The target is a small helix-turn-helix domain protein, and the binder is an antibody Fv made of a heavy and a light variable domain.

Target sequence: MTQCERILKYLDEHGSITRAEAMSECGIANFTARVSDLRRDGVALDVETVTQKNRYGETVRFARYRREE

Starting Fv: VH: QVQLQESGAELMKPGASVKLSCKTSGYTYTSLQLEWLKQRPGHGLEWVGEIIMNYNFKKYNEKFKGRATFTADTSSNMAYMQLSSLTTEDSAIYYCARFLVNKGTREDYWGQGTSVTVSS VL: DIVMTQSPSSLSVSAGEKVTLSCKSSQSLLDDFNGKNTFAWYQQKPGQAPKLLIYGASTRASGVPDRFTGSGSGTDFTLTISSVQAEDLAVYYCQNDSRKQRTFGAGTKLELK

The site spans helices, strands and loops. Its helical side includes Cys4, Glu5, Leu8, Asp12, Leu38 and Asp41. A loop through Ala44 leads to a strand carrying Asp46, Val47 and Glu48, while Arg64, Arg66 and Arg67 lead into an acidic tail, Glu68 and Glu69. In the starting model, heavy CDR2 covers the helices and the light chain meets the strands and tail.

Every structure here is a model, and calculation, not experiment, decides whether an edit strengthens binding, weakens it or leaves it alone. Each candidate is built from and compared with the incumbent, the best design so far. Binder residues are marked heavy or light and numbered sequentially along each chain, with no antibody numbering scheme. Unmarked residues belong to the target.

Problem: Light Thr38 in CDR1 rests against Glu69, and light Asp97 in CDR3 only grazes it. What happens with light p.Thr38Ile and light p.Asp97Tyr?

Solution: Computed binding goes up, and this candidate becomes the incumbent. Both new side chains lie against Glu69, as light Arg99 now does too. Removing a negative charge near a glutamate and offering it more surface plausibly helps, though the two edits share the credit.

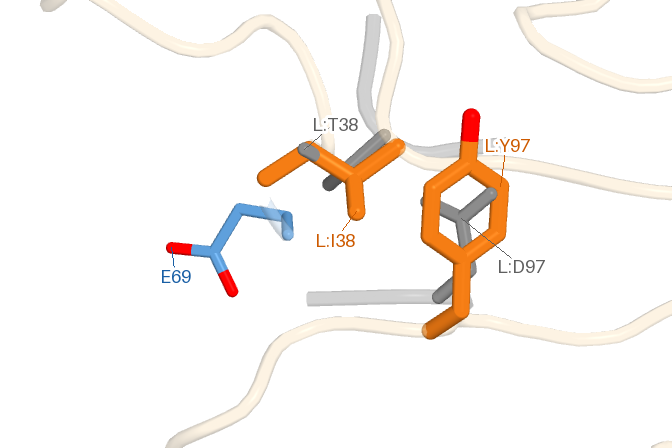
Light p.Thr38Ile and p.Asp97Tyr beside Glu69, with old side chains in gray, new ones in orange and target residues in blue. The close-ups each come from a single predicted structure, whose polar contacts are dashed; the description keeps to bonds found in a majority of the models.

Problem: Heavy Thr30 in CDR1 touches Gly42. Light Arg99 in CDR3 contacts Glu69, sits near the like-charged Arg67 and hydrogen bonds to the tail's backbone. How do heavy p.Thr30Asn and light p.Arg99His fare?

Solution: Computed binding holds level, so the incumbent stays. Heavy Asn30 touches Asp41, and light His99 keeps the backbone bonds without the repulsion. Light Arg102 now sits near Arg67, however, which may offset that relief.

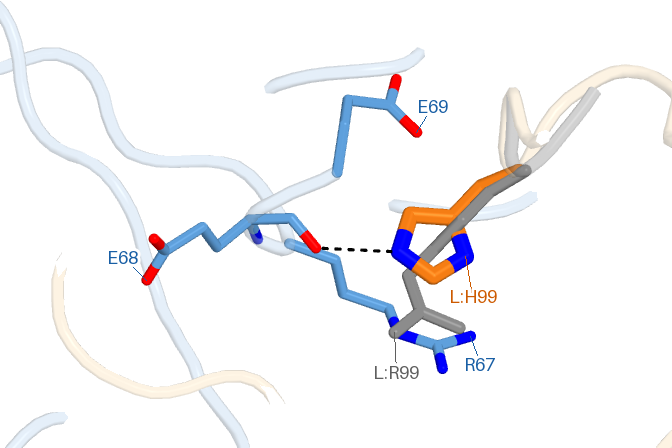
Light p.Arg99His with Arg67, Glu68 and Glu69.

Problem: Heavy Tyr29 in CDR1 has no lasting contact, and heavy Asn54 in CDR2 just brushes Glu5 and Asp41. What do heavy p.Tyr29Ser and heavy p.Asn54Lys do?

Solution: The candidate is predicted to bind more tightly, and both edits are carried forward. Heavy Lys54 forms a salt bridge with Asp41, heavy Ser29 bonds to that residue's backbone, and heavy Thr30 adds a hydrogen bond to it. Surrounding the aspartate with donors and a positive charge probably explains the gain, although neither edit is tested alone.

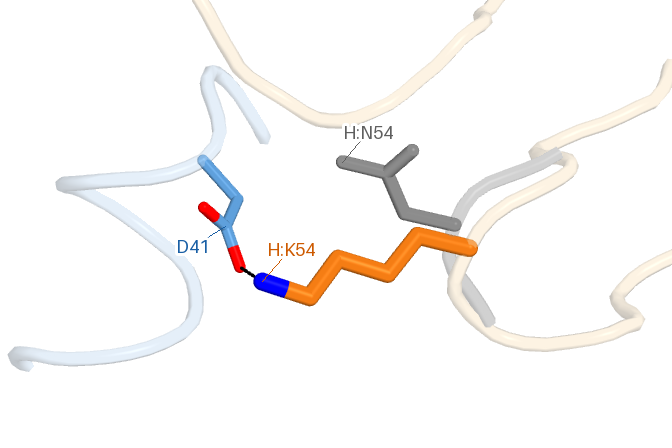
Heavy p.Asn54Lys beside Asp41.

Problem: Light Phe39 in CDR1 makes no persistent contact with the target. Does light p.Phe39Leu matter?

Solution: Predicted binding is essentially unchanged, and the edit is set aside. The leucine is also out of contact, and heavy Thr30 loses its bond to Asp41 at no evident cost. Either hydrophobic side chain seems to serve here.

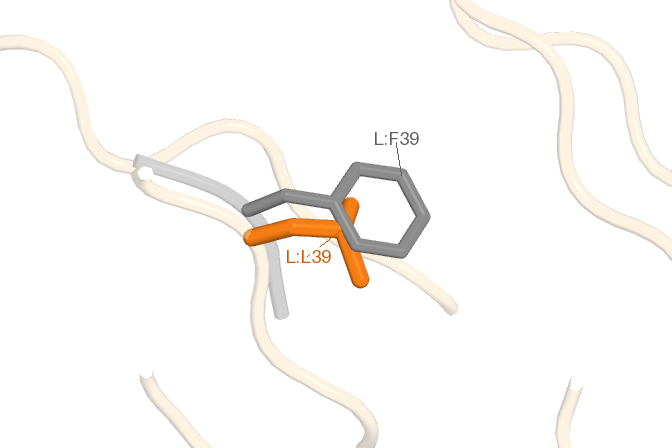
Light p.Phe39Leu, with no target residue near enough to draw.

Problem: Heavy Tyr55 in CDR2 nestles among Cys4, Glu5, Leu8, Leu38, Asp41 and Val43, and hydrogen bonds to Asp41. Heavy Val101 in CDR3 touches Ala44 and Glu68. What follows from heavy p.Tyr55Phe and heavy p.Val101Gln?

Solution: Computed binding stays about the same, and the incumbent remains. Heavy Phe55 keeps the same neighbours without the hydrogen bond, while heavy Gln101 gives up Ala44 and bonds to the Glu69 backbone. The ring may matter more than its hydroxyl, unless the glutamine is masking a loss.

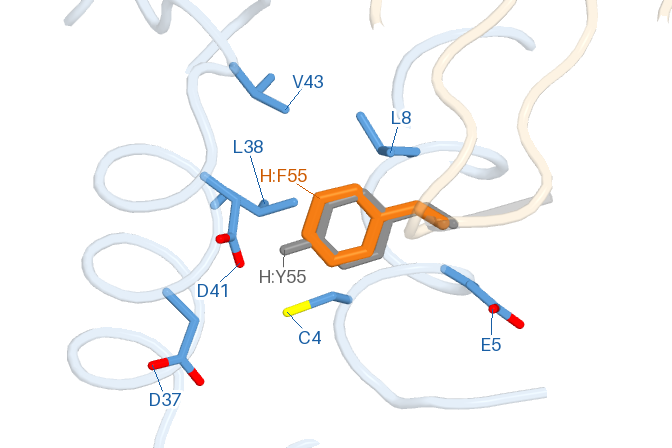
Heavy p.Tyr55Phe among Cys4, Glu5, Leu8, Asp37, Leu38, Asp41 and Val43.

Problem: Light Asp31 in CDR1 forms a salt bridge with Arg66 but lies near the acidic Asp46 and Glu69. Light Ile38 leans on Glu69. What comes of light p.Asp31Trp and light p.Ile38Tyr?

Solution: The pair is predicted to impair binding and is dropped. Light Trp31 lies against Arg66, and light Tyr38 trades Glu69 for contact with Glu68 and a bond to Asp46. Heavy Arg106 loses its bond to the Glu69 backbone, and light Phe33 leaves Asp46. Two large rings may crowd this corner.

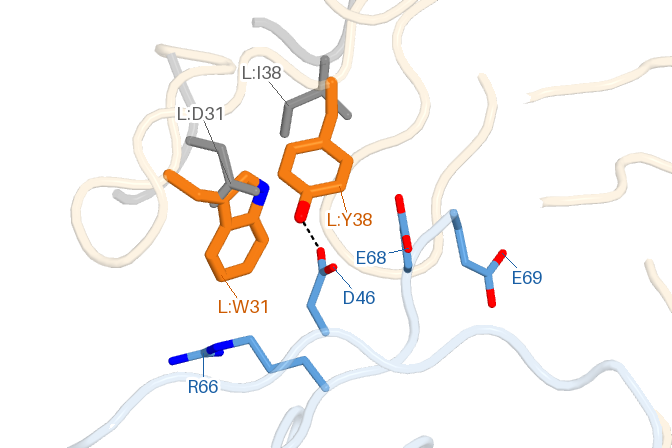
Light p.Asp31Trp and p.Ile38Tyr with Asp46, Arg66, Glu68 and Glu69.

Problem: Heavy Gly104 in CDR3 hydrogen bonds to Glu68 through its backbone. What is the effect of heavy p.Gly104Lys?

Solution: Computed binding hardly moves, and the glycine stays. The backbone bond disappears, and the lysine finds no steady partner despite the acidic tail nearby. That bond therefore looks dispensable.

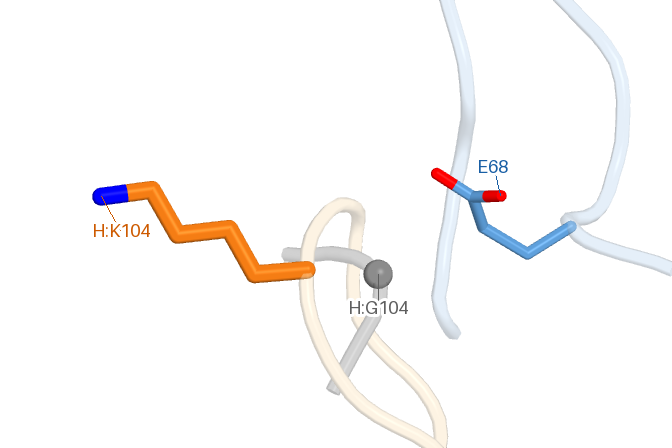
Heavy p.Gly104Lys near Glu68.

Problem: Heavy Phe57 in CDR2 lies across Leu8 and Asp12, and heavy Gly104 has its backbone bond to Glu68. How do heavy p.Phe57Leu and heavy p.Gly104Phe compare?

Solution: Computed binding goes down, so neither is kept. Heavy Leu57 holds on to Leu8 but exchanges Asp12 for Lys9, and heavy Phe104 engages nothing. Since lysine at heavy 104 loses the same bond harmlessly, suspicion falls on the missing ring at heavy 57, though the new phenylalanine could contribute.

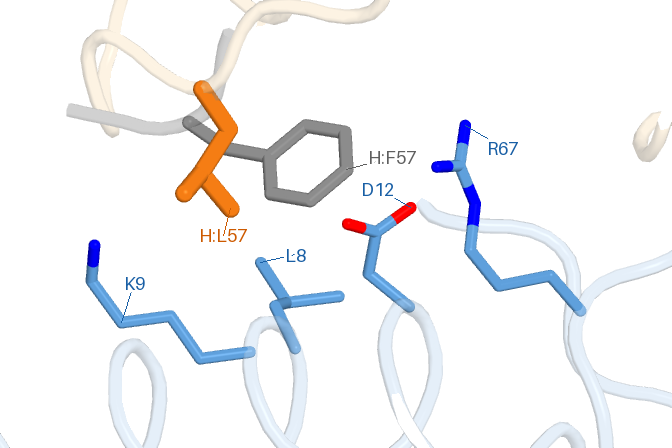
Heavy p.Phe57Leu with Leu8, Lys9, Asp12 and Arg67.

Problem: Heavy Arg106 in CDR3 bonds to the Glu69 backbone. Light Arg99 touches Arg67 and Glu69 and makes backbone-mediated bonds with Glu68 and Glu69. What about heavy p.Arg106Tyr with light p.Arg99Tyr?

Solution: This candidate is predicted to bind far more weakly and is discarded. Heavy Tyr106 merely touches Glu68, and light Tyr99 loses the Glu68 backbone bond that histidine preserves. Heavy CDR1 also loses bonds to Asp41. Taking both positive charges away from an acidic tail is a likely cause.

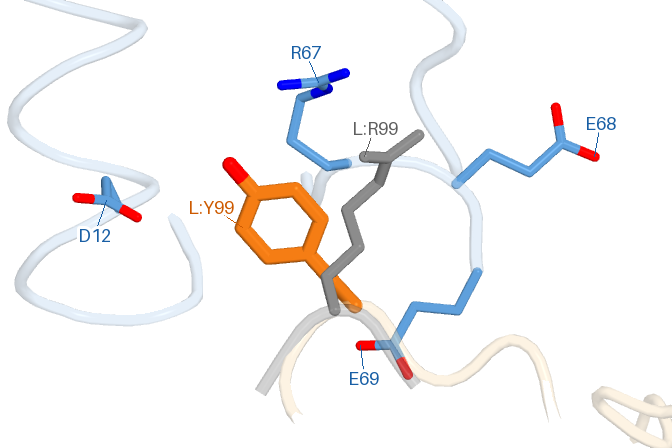
Light p.Arg99Tyr with Asp12, Arg67, Glu68 and Glu69.

Problem: Heavy Leu32 in CDR1 touches Asp41 in the starting design but has no stable contact in the incumbent. What does heavy p.Leu32Lys bring?

Solution: The edit is predicted to boost binding, giving a new incumbent. The lysine has no stable contact either. Elsewhere, heavy Thr30 gains a backbone-to-backbone bond with Asp41 and heavy Lys103 a backbone bond to Glu68, while heavy Ser29 loses its bond to Asp41. The benefit is presumably indirect, through loop positioning or longer-range attraction to an acidic surface.

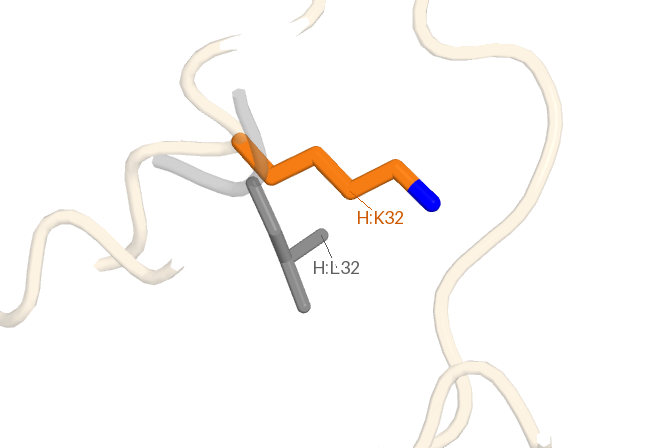
Heavy p.Leu32Lys, with no target residue close enough to show.

Problem: Light Tyr97 sits against Glu69. What happens with light p.Tyr97Arg?

Solution: The edit is predicted to diminish binding, so the tyrosine stays. The arginine scarcely reaches Glu69, heavy Val101 leaves Ala44 and Glu68, and heavy Thr30 loses its backbone bond with Asp41. This single edit suggests that the ring's shape is worth more here than an opposite charge.

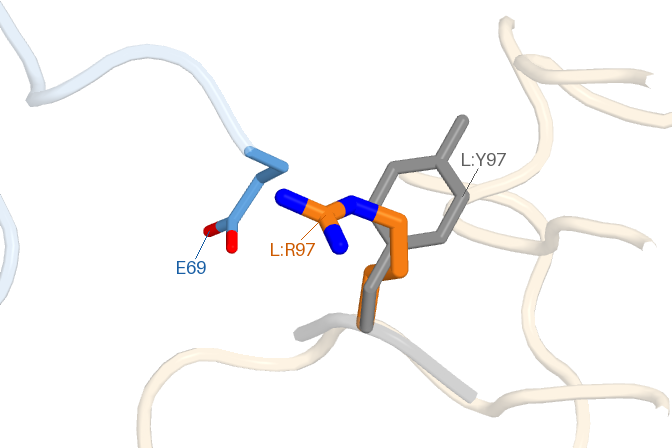
Light p.Tyr97Arg beside Glu69.

Problem: Heavy Ser31 in CDR1 hugs Asp41 and hydrogen bonds to its backbone. Heavy Glu50 in CDR2 forms a salt bridge with Arg67. What results from heavy p.Ser31Leu and heavy p.Glu50Gln?

Solution: Computed binding goes down sharply, and the incumbent stands. Heavy Leu31 is out of contact, and heavy Gln50 offers Arg67 only a neutral hydrogen bond. Bonds from heavy Thr30, Lys103 and Arg106 also vanish. A close polar fit and a charge pair are lost together, and either could be the main cost.

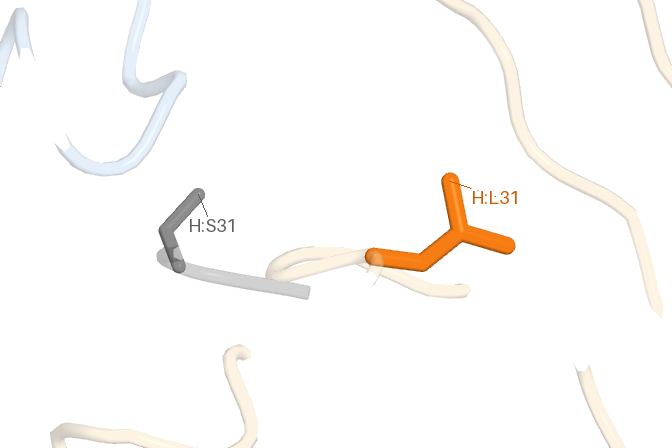
Heavy p.Ser31Leu, with the old binder laid onto the new pose and no target residue in drawing range.

Problem: Heavy Ile52 in CDR2 lightly brushes Leu8 and Arg67, while heavy Phe57 covers Leu8 and Asp12. How do heavy p.Ile52Glu and heavy p.Phe57Met perform?

Solution: They are predicted to impair binding severely and are not adopted. Heavy Glu52 finds no partner, and heavy Met57 swaps Asp12 for Lys9. The salt bridge from heavy Glu50 to Arg67 breaks, and heavy Ser31 loosens on Asp41. An unpaired charge near the hydrophobic Leu8 may compound the loss of the ring.

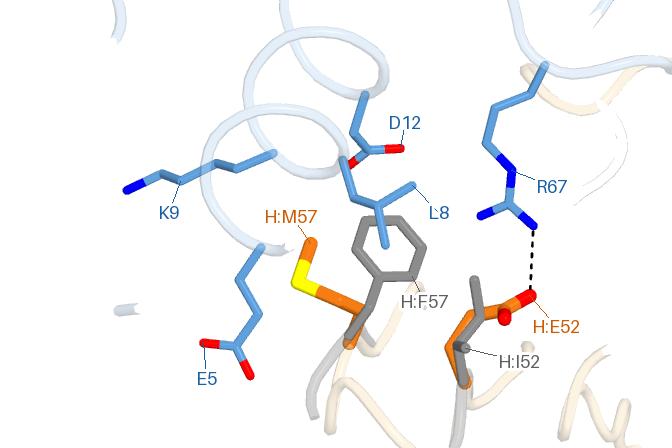
Heavy p.Phe57Met and p.Ile52Glu with Glu5, Leu8, Lys9, Asp12 and Arg67.

Problem: Heavy Tyr55 contacts Cys4, Glu5, Leu8 and Leu38 and bonds to Asp41, and heavy Gly104 bonds to Glu68. What do heavy p.Tyr55Met and heavy p.Gly104Asn change?

Solution: The candidate is predicted to bind more weakly and is left behind. Heavy Met55 loses Glu5 and the Asp41 bond, heavy Asn104 makes no contact, and heavy Thr30 and Ser31 shed bonds to Asp41. Given the level result with phenylalanine, heavy 55 probably prefers a ring, though the asparagine cannot be cleared.

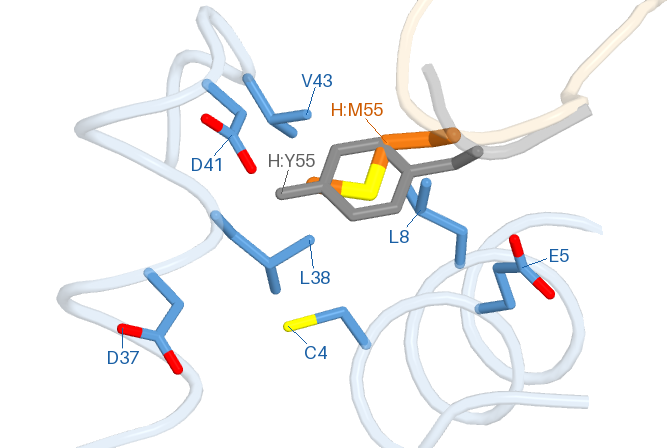
Heavy p.Tyr55Met among Cys4, Glu5, Leu8, Asp37, Leu38, Asp41 and Val43.

Problem: Light Arg102 in CDR3 hydrogen bonds to the Glu69 backbone. What is the result of light p.Arg102Lys?

Solution: Predicted binding is comparable, and the arginine is retained. The lysine makes no lasting contact, and heavy Arg106 also lets go of Glu69. These bonds seem to count for little, at least while the positive charges remain.

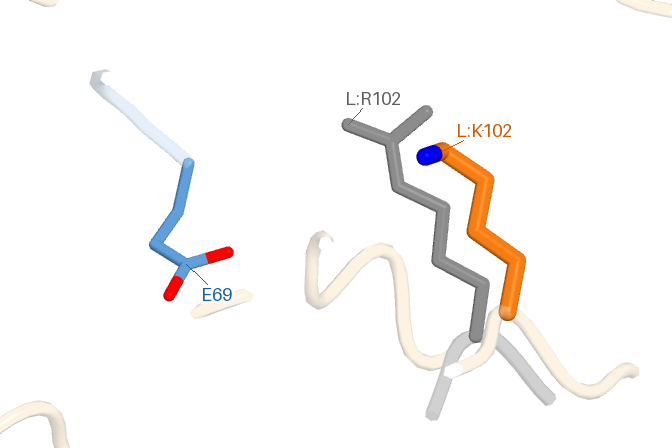
Light p.Arg102Lys near Glu69.

Problem: Heavy Phe57 rests on Leu8 and Asp12, and light Tyr97 on Glu69. Where do heavy p.Phe57Arg and light p.Tyr97Ser lead?

Solution: Computed binding goes down a long way, and both are rejected. Heavy Arg57 touches Leu8 and Lys9 and forms a salt bridge with Asp12, but light Ser97 hardly meets Glu69, and heavy CDR1 loses bonds to Asp41. The new charge pair apparently cannot make up for removing two aromatic side chains.

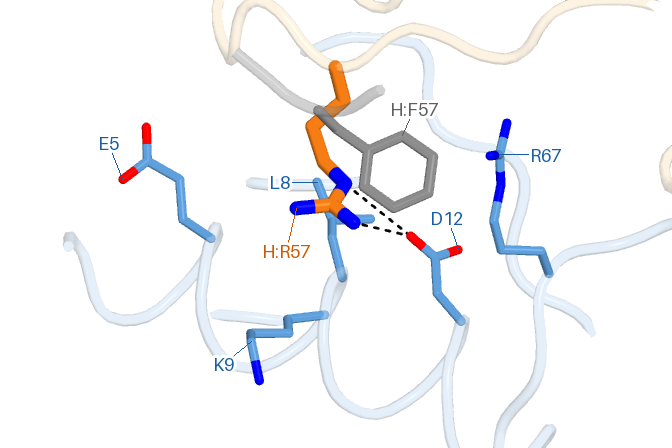
Heavy p.Phe57Arg with Glu5, Leu8, Lys9, Asp12 and Arg67.

Problem: Light Asp31 pairs with Arg66 near Asp46 and Glu69, and light Phe33 spreads over Asp46, Val47, Glu48 and Arg66. What happens with light p.Asp31Tyr and light p.Phe33Arg?

Solution: There is little change in computed binding, so the incumbent holds. Light Tyr31 touches Glu69. Light Arg33 leaves the Asp46 to Glu48 strand and forms a salt bridge with Glu69, while pressing against the like-charged Arg66. Gains and losses seem to balance on this surface of mixed charge.

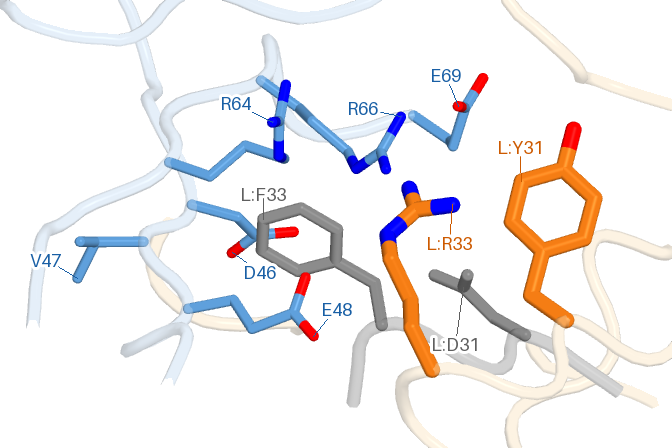
Light p.Phe33Arg and p.Asp31Tyr with Asp46, Val47, Glu48, Arg64, Arg66 and Glu69.

Problem: Light Asp31 is attracted by Arg66 and repelled by Asp46 and Glu69. What does light p.Asp31Gln do by itself?

Solution: Computed binding is much the same, and the edit is not taken up. The glutamine only skims Asp46 and Glu69. The salt bridge and the repulsion disappear together, and they probably come close to cancelling.

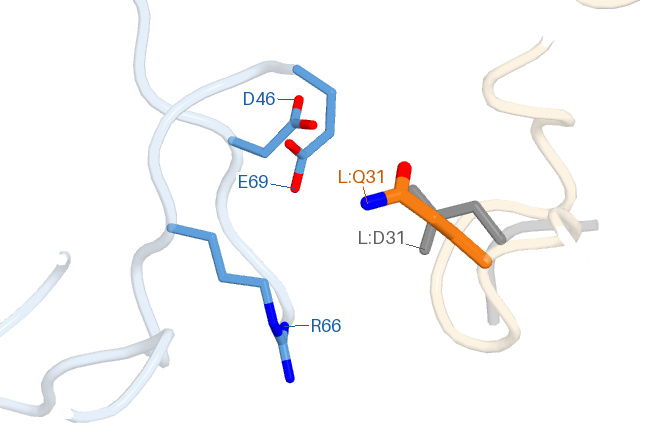
Light p.Asp31Gln with Asp46, Arg66 and Glu69.

The best design overall carries heavy p.Tyr29Ser, p.Leu32Lys and p.Asn54Lys, with light p.Thr38Ile and p.Asp97Tyr. It is predicted to bind far more tightly than the start, and its interface is modelled with confidence.

Final Fv: VH: QVQLQESGAELMKPGASVKLSCKTSGYTSTSKQLEWLKQRPGHGLEWVGEIIMKYNFKKYNEKFKGRATFTADTSSNMAYMQLSSLTTEDSAIYYCARFLVNKGTREDYWGQGTSVTVSS VL: DIVMTQSPSSLSVSAGEKVTLSCKSSQSLLDDFNGKNIFAWYQQKPGQAPKLLIYGASTRASGVPDRFTGSGSGTDFTLTISSVQAEDLAVYYCQNYSRKQRTFGAGTKLELK

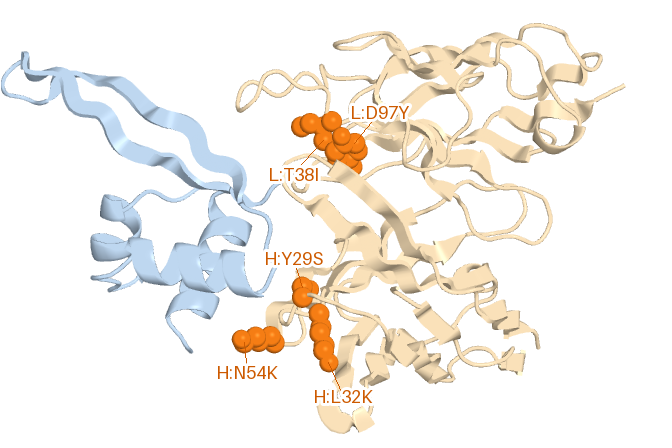
The final complex, with the target in pale blue, the binder in pale orange and side chains that differ from the start as orange spheres.

Against this target, the predictions favor aromatic rings at heavy 55 and 57 over the helical patch around Leu8, and small polar residues at heavy 30 and 31 with lysine at heavy 54 around Asp41. Lysine at heavy 32 appears to help without direct contact. They also favor an acid at heavy 50 facing Arg67, and tyrosine at light 97, introduced with isoleucine at light 38, against Glu69. Positive charge near the tail, as at heavy 106 and light 99, seems worth keeping, although histidine can stand in at the latter. Light 31, 39 and 102 and heavy 104 each tolerate at least one substitution.

The models discourage trading the rings at heavy 55, heavy 57 or light 97 for flexible side chains, even oppositely charged ones. They also disfavor bulk at heavy 31, an acid at heavy 52, and large rings at light 31 and 38 together. Most of these lessons come from paired edits, so the firmest are those tested singly: lysine over leucine at heavy 32, and tyrosine over arginine at light 97.